Scientist: The target is a glutaredoxin domain-containing protein from the Terrabacteria group: MQLGPVITMFGRTRYCPDVTRARTRLAEHGLTWIEHDVEADPSAAERMRALTGRSNVPTLLIGEAVLVEPSVAAIDATLDAAGLLHDQGTARIEPS

The starting antibody Fv, numbered sequentially along its heavy (H:) and light (L:) chains, is: VH: EVQLVESGGGLIQPGGSLRLSCAASGLDLEDDLMSWVRQAPGKGLEWVSVLIAGAISYYAGSVKGRFTISRDNSKNTLYLQMNSLRAEDTAVYYCARDRMRRGMDVWGQGTTVTVSS VL: DIQMTQSPSSLSASVGDRVTITCRASQSVYSRLNWYQQKPGKAPKLLIYAASSLQSGVPSRFSGSGSGTDFTLTISSLQPEDFATYYCQQERSIASVTFGPGTKVDIK

Predicted structure:
């Protein structure tokens, strides 16, 4: 069972590299999430627009944080701040 | 080469406001985490704030509610808006690139804020 | 908040000496502990991250060890350019960061 806040992703099933990147990074951390397809579900699209004022995917909800089209670094830092990355630090921060 | 250059420091009276800037080159602020760290004269380092891409930010308790970290991606510039300034906010303010779990690996030269009557 | 202490607060040493600086956290920070060097009038410089990882470009005479609450920075053979103040810094969470109070290393 995942401890900490629920992760929600507004995405789409039709290929999107940014959505794929977000899914991949969450999976690399061993996390689970609730995913809504904004193209298939008009109420999910409406909820995302209500939260962000925008229609961009992916949009992640991690606790109270709302991330619109986040980078891997932003995903990792937000997960860390929410206590979802454990002491071993499963996230990999690539050198620049 | 990554470089960070702070500006906007100066002398201000208690209760005043000041906005610091940190101009970045060799990195895209949209993709990195950025922090402000300050150092009062003759004292140690004190973390102030971090900005995670987007609008997610965290603050030290001593400045929360008075300071706001933000950025302008079109200018590749980080900001620290400081309101309700107090004498204890007197410090050199550094901006730094924050590599979560790998430390703050790039620092600016600092800009000095003096809060005094 | 996680409180950080450093010991000693200052020391005097000669070139060639082995120098050991300790850092203690009030609760476990795992291995999320970094070390910085700062010379007067200059910005801090990252030396060690993740308790024991040497930052690129830092001489190998610097090393870090420890986990949990107790950490050590060691300079195996002090050089003239190493006279500075050294800070530990915990980042158990990126949202809540604390620096230690610093250890000043002076020439004897």
């Amino acid at each position: 069972m995942q401890l900490g806040p629920v992760i929600t992703m507004f995405g789409r099933t039709r290929y999107c590299p940014d959505v794929t990147r977000a899914r991949t990074r969450l999976a690399e951390h061993g996390l689970t999430w609730i995913e809504h397809d904004v193209e298939a579900d008009p109420s999910a699209a409406e909820r995302m627009r209500a939260l962000t004022g925008r229609s961009n995917v992916p949009t992640l909800l991690i606790g109270e944080a709302v991330l619109v089209e986040p980078s891997v670094a932003a995903i990792d830092a937000t997960l860390d701040a929410a206590g979802l990355l454990h002491d071993q630090g499963t996230a990999r921060i690539e050198p620049s | 080469e990554v470089q960070l250059v702070e500006s906007g420091g100066g002398l201000i009276q208690p209760g005043g406001s000041l906005r610091l800037s940190c101009a970045a080159s060799g990195l895209d602020l949209e993709d990195d985490l950025m922090s402000w760290v300050r150092q009062a004269p003759g004292k140690g380092l004190e973390w102030v704030s971090v900005l995670i891409a987007g609008a997610i930010s965290y603050y030290a308790g001593s400045v929360k509610g008075r300071f706001t970290i933000s950025r302008d991606n079109s200018k590749n510039t980080l900001y620290l808006q400081m309101n309700s300034l107090r004498a204890e906010d007197t410090a050199v303010y550094y901006c730094a690139r924050d590599r979560m779990r790998r430390g703050m690996d790039v620092w600016g030269q600092g800009t000095t804020v003096t809060v005094s009557s | 908040d996680i409180q950080m202490t450093q010991s000693p607060s200052s020391l005097s040493a000669s070139v060639g000496d082995r120098v050991t600086i300790t850092c203690r956290a009030s609760q476990s920070v795992y291995s999320r502990l970094n070390w910085y060097q700062q010379k007067p009038g200059k910005a801090p410089k990252l030396l060690i991250y993740a308790a024991s990882s040497l930052q690129s470009g830092v001489p190998s005479r610097f090393s870090g060890s420890g986990s949990g609450t107790d950490f050590t920075l060691t300079i195996s053979s002090l050089q003239p350019e190493d006279f500075a103040t050294y800070y530990c810094q915990q980042e158990r969470s990126i949202a809540s960061v604390t620096f230690g109070p610093g250890t000043k290393v002076d020439i004897k």

Colleague: All structures and binding changes here are computed rather than measured, reflecting how a structure prediction model rates each variant's interface.

Scientist: What does L:S93D do in CDR-L3?

Colleague: It gives a large predicted loss. L:Ser93 grazes Asp80 and Ala81 on a target helix, and with aspartate the complex cannot be modelled reliably. Repulsion from target Asp80 is a plausible cause.

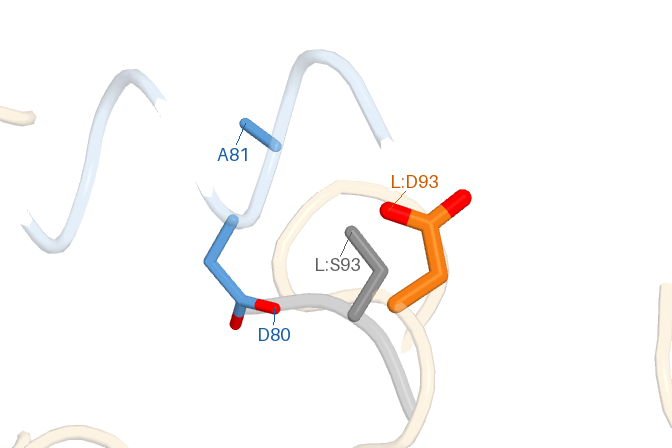
L:S93D beside target Asp80 and Ala81, with the old side chain gray, the new one orange and target residues blue. Dashes in these pictures mark polar contacts in a single prediction; only those that persist from model to model count as bonds in the text.

Scientist: And L:Y30G, in CDR-L1?

Colleague: Predicted binding is about unchanged. L:Tyr30 rests against Asp87 in a target loop, whereas glycine makes no lasting contact. The ring apparently contributes little.

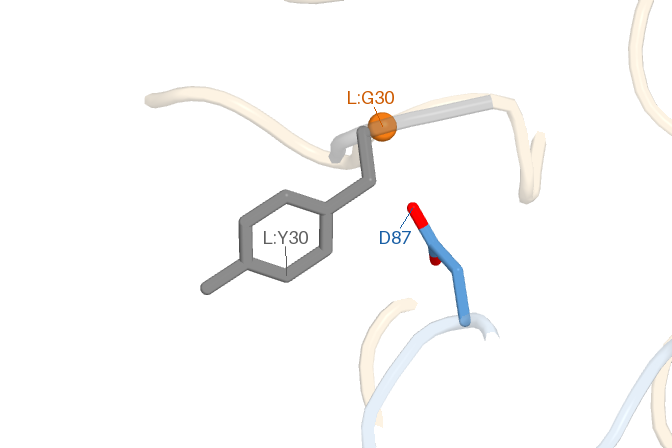
L:Y30G with target Asp87.

Scientist: How does an amide fare, with L:S93N?

Colleague: It is predicted to be neutral. Asparagine brushes target Asp80 and Ala81 just as serine does. Since it is about the size of aspartate, this suggests that charge is behind the aspartate mutant's loss.

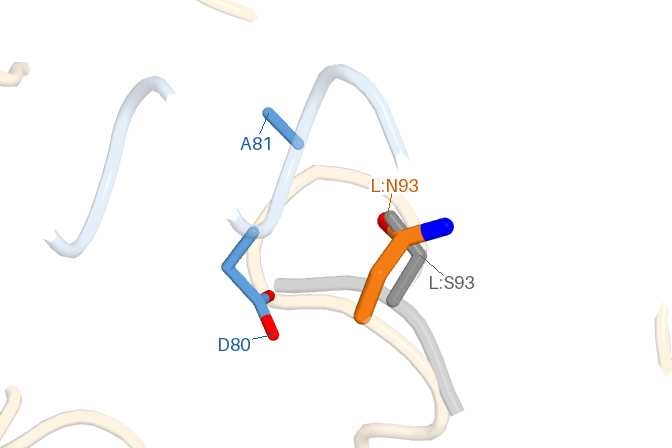
L:S93N with target Asp80 and Ala81.

Scientist: What about a positive charge, with L:Y30R?

Colleague: The prediction hardly moves. Where tyrosine leans on target Asp87, arginine only skims it, and no salt bridge appears despite their opposite charges.

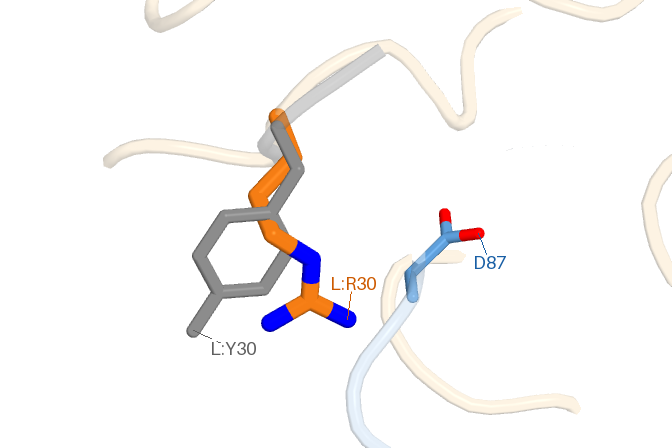
L:Y30R with target Asp87.

Scientist: And L:Y30H?

Colleague: Again, predicted binding holds level. Histidine keeps the packing against target Asp87 and adds a hydrogen bond to it. That bond may simply replace one with water, bringing little net benefit.

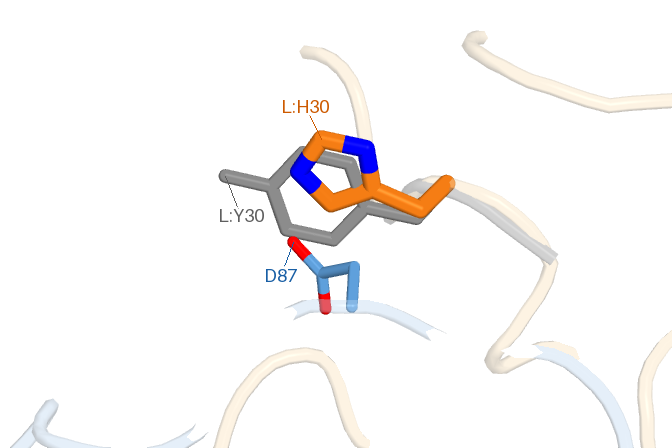
L:Y30H with target Asp87.

Scientist: What happens with L:S93F?

Colleague: This mutant is predicted to bind far worse. Serine's light contact with target Asp80 and Ala81 gives way to an uncertain binding arrangement. Given that asparagine is tolerated, a phenyl ring may exceed the room beside the helix.

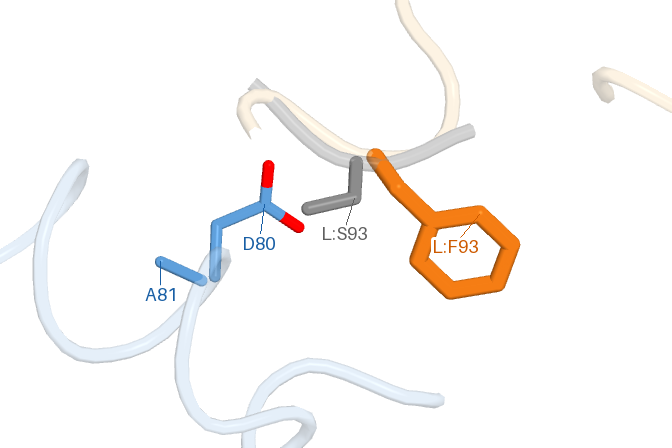
L:S93F with target Asp80 and Ala81.

Scientist: In CDR-H3, what does H:M100Q do?

Colleague: It is predicted to impair binding severely. H:Met100 lies against target Asp76, Ala77, Asp80 and Ile93, while the glutamine mutant cannot be placed with confidence. Glutamine has similar reach, but its polar amide probably pays a cost for burial that methionine avoids.

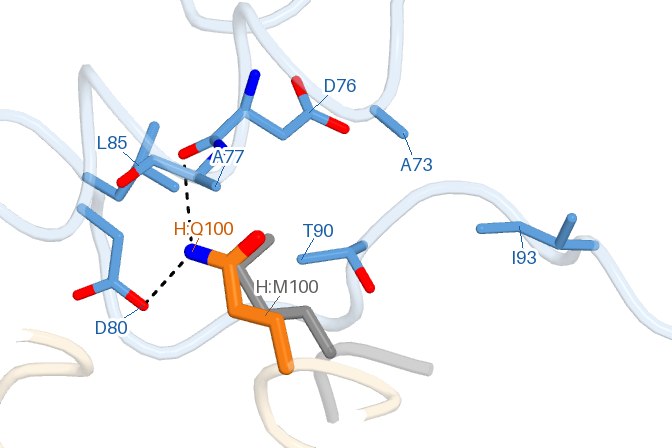
H:M100Q among target residues including Asp76, Ala77, Asp80 and Ile93.

Scientist: And H:R102I, in the same loop?

Colleague: That brings a predicted loss. H:Arg102 just reaches target Pro95, near the C-terminus, and isoleucine settles against target Arg92 instead. These contacts do not readily explain the loss.

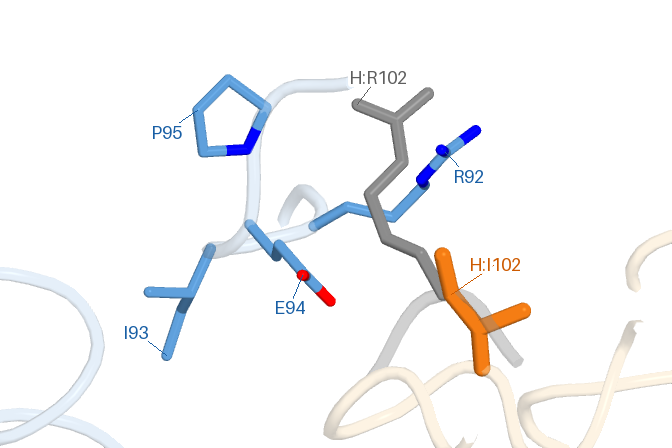
H:R102I with target Arg92, Ile93, Glu94 and Pro95.

Scientist: What comes of L:R32K, in CDR-L1?

Colleague: The mutant is predicted to bind worse. L:Arg32 forms a salt bridge with target Asp80, but lysine holds no stable contact. Positive charge alone seems insufficient without arginine's longer reach and forked guanidinium group.

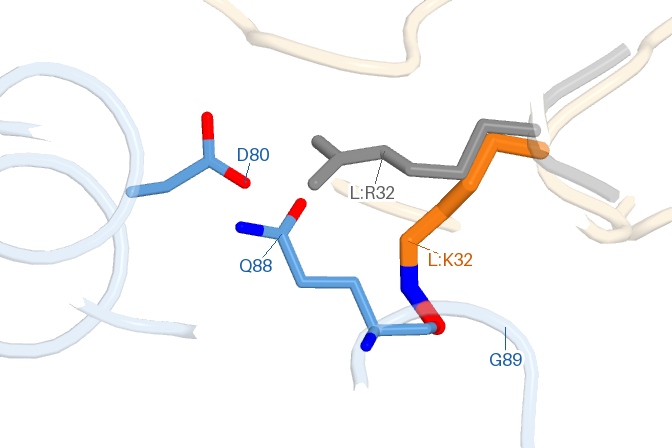
L:R32K with target Asp80, Gln88 and Gly89.

Scientist: How about L:A95L, in CDR-L3?

Colleague: It is predicted to impair binding. Leucine sits against target Ala81 as alanine does, but L:Ile94 loses its packing with target Asp80, while L:Arg32 gains a salt bridge to target Asp87. The added bulk may shift the loop on the helix at a cost the new bridge cannot repay.

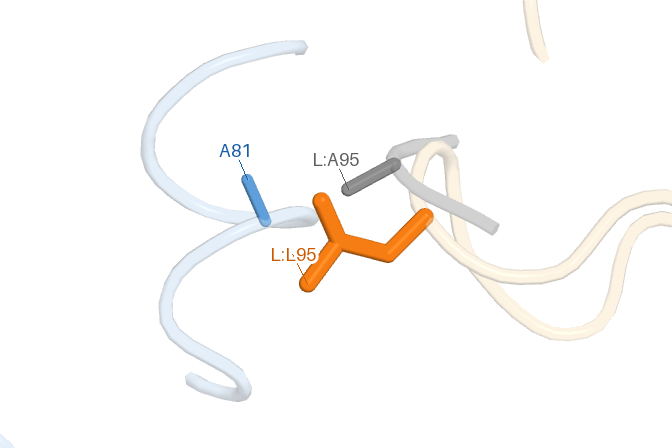
L:A95L with target Ala81.

Scientist: What does H:L33N do in CDR-H1?

Colleague: Predicted binding stays much the same. H:Leu33 packs against target Ala77, and asparagine meets it only lightly, so close packing here looks dispensable.

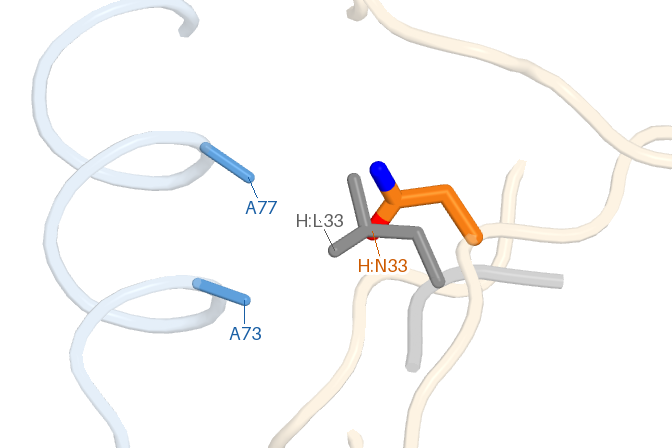
H:L33N with target Ala73 and Ala77.

Scientist: And L:A95F?

Colleague: The predicted loss is large. Alanine fits against target Ala81, but phenylalanine yields no dependable model of the complex. Together with the leucine mutant, this suggests a tight space where the penalty grows with size.

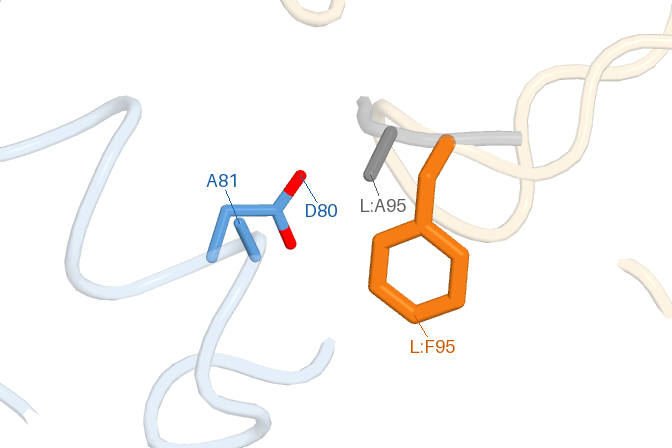
L:A95F with target Asp80 and Ala81.

Scientist: What about its neighbour, with L:I94P?

Colleague: It is predicted to bind much worse. L:Ile94 nestles against target Ala77, Asp80 and Ala81 and makes a backbone hydrogen bond to Asp80. The mutant's placement is uncertain. Proline lacks a backbone NH and restricts loop shape, so it could disrupt both bonding and packing.

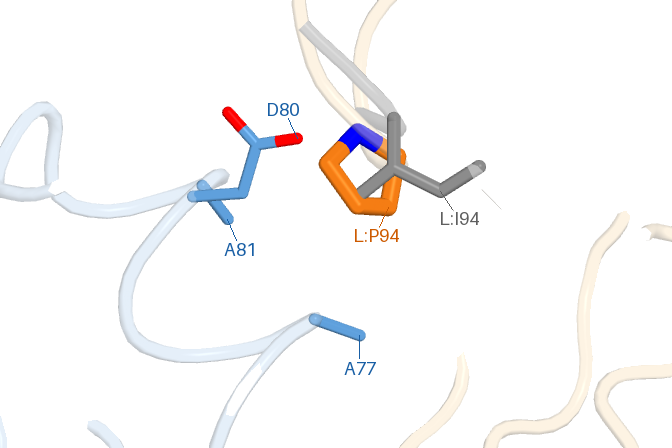
L:I94P with target Ala77, Asp80 and Ala81.

Scientist: How does L:R32N fare?

Colleague: It gives a predicted loss. The salt bridge to target Asp80 disappears, and the short, neutral asparagine finds no persistent contact. As with lysine, losing that bridge is the likely reason.

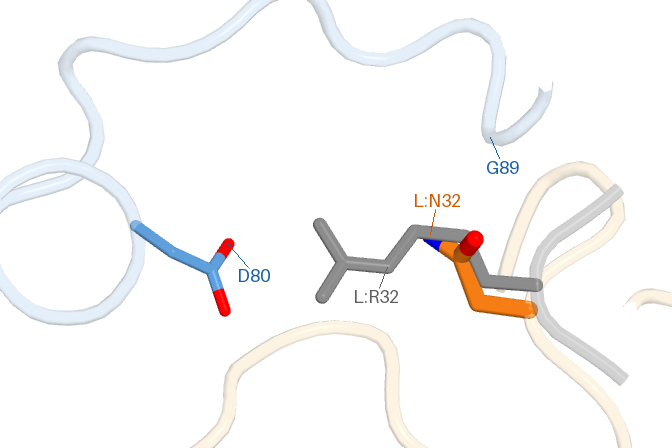
L:R32N with target Asp80 and Gly89.

Scientist: And L:I94L?

Colleague: This edit is predicted to impair binding. Leucine retains the packing with target Ala77, Asp80 and Ala81 and the backbone hydrogen bond, and L:Ser93 even gains a hydrogen bond to the backbone of target Ala81. The contacts leave the loss unexplained, though isoleucine's branching near the backbone may fit better.

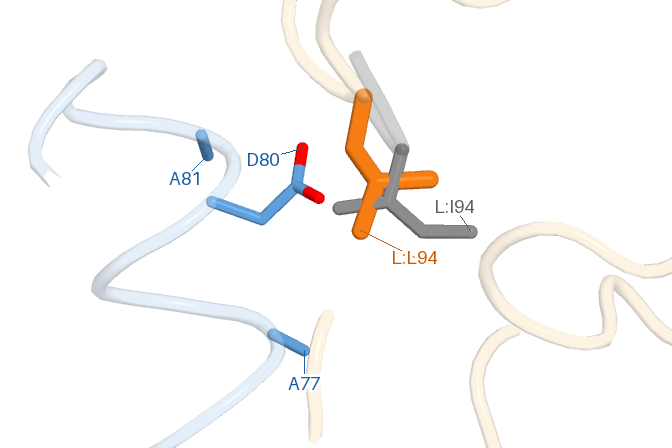
L:I94L with target Ala77, Asp80 and Ala81.

Scientist: What does H:R99W do in CDR-H3?

Colleague: It is predicted to bind worse, so the baseline is still the starting design. Arginine's hydrogen bond to target Ser96 is exchanged for tryptophan packing against target Glu94. A bulky, neutral ring may suit this polar end of the target less well.

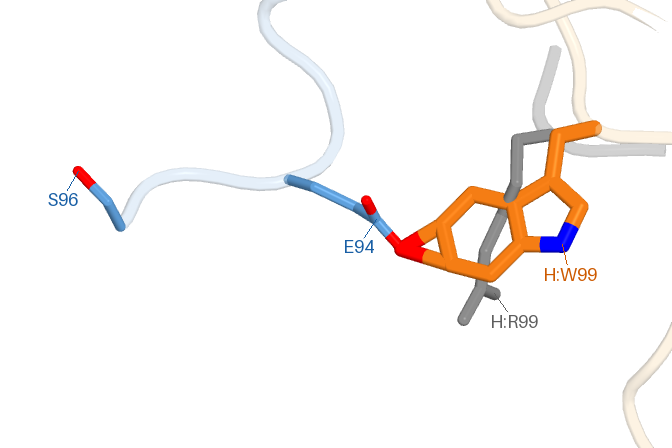
H:R99W with target Glu94 and Ser96.

Scientist: And H:I56V, in CDR-H2?

Colleague: It gives a large predicted gain and becomes the baseline. H:Ile56 contacts target strand residues Ala65 and Leu67, plus helical Thr78. Valine, one carbon smaller, keeps the strand contacts and lets go of Thr78, while H:Arg101 gains a hydrogen bond to the backbone of target Asp87. The trim may relieve crowding and let the antibody seat better.

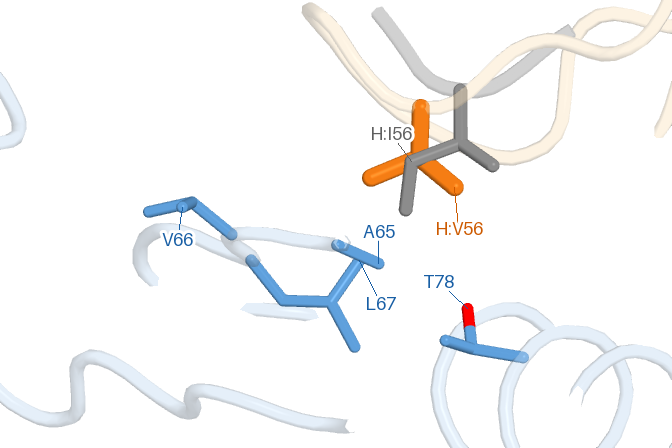
H:I56V with target Ala65, Val66, Leu67 and Thr78.

Scientist: On that baseline, what does H:G54E do?

Colleague: It is predicted to improve binding and is carried forward. H:Gly54, also in CDR-H2, has no consistent target contact, while glutamate comes just within reach of Arg54 in a target loop. Charge attraction could explain the gain, although no salt bridge is modelled.

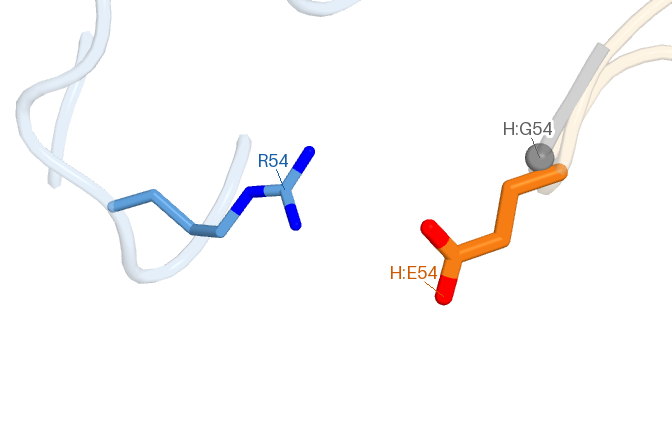
H:G54E with target Arg54.

Scientist: Which design comes out best overall?

Colleague: H:G54E/I56V, which has a confidently modelled interface and is predicted to bind far better than the start: VH: EVQLVESGGGLIQPGGSLRLSCAASGLDLEDDLMSWVRQAPGKGLEWVSVLIAEAVSYYAGSVKGRFTISRDNSKNTLYLQMNSLRAEDTAVYYCARDRMRRGMDVWGQGTTVTVSS VL: DIQMTQSPSSLSASVGDRVTITCRASQSVYSRLNWYQQKPGKAPKLLIYAASSLQSGVPSRFSGSGSGTDFTLTISSLQPEDFATYYCQQERSIASVTFGPGTKVDIK

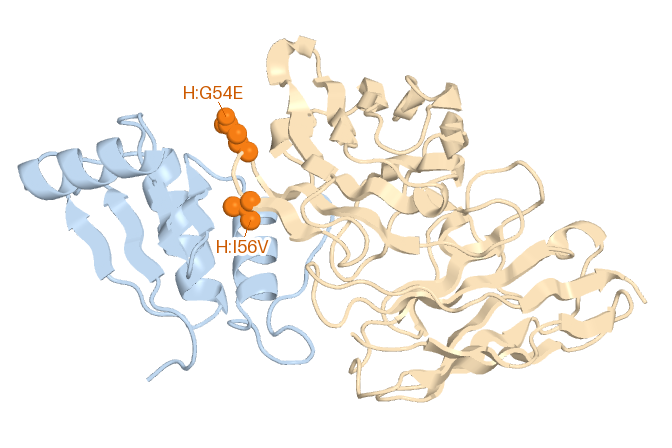
The final complex, with the target pale blue, the binder pale orange and the H:G54E/I56V side chains as orange spheres.

Scientist: What does this target want from a binder?

Colleague: The predictions favor closely fitted nonpolar side chains against the target helix at Asp76, Ala77, Asp80 and Ala81: flexible H:Met100, branched L:Ile94 with its backbone hydrogen bond, and small L:Ala95. They also favor L:Arg32 for bridging to target Asp80. H:Arg101 bridges to that residue too, and H:Ile52 and H:Tyr58 lie against the helix, but no edit tests them.

In CDR-H2, the preference is for compact H:Val56 against the target strand and acidic H:Glu54 near target Arg54. H:Arg99 and H:Arg102 fare better than their tested replacements, although neither is among the final design's main contacts. L:Tyr30 and H:Leu33 tolerate the edits tried.

The predictions argue against negative charge or a large ring at L:93, added bulk at L:95, proline at L:94 and a polar amide at H:100. At the helix, even conservative edits such as L:R32K and L:I94L are predicted to weaken binding.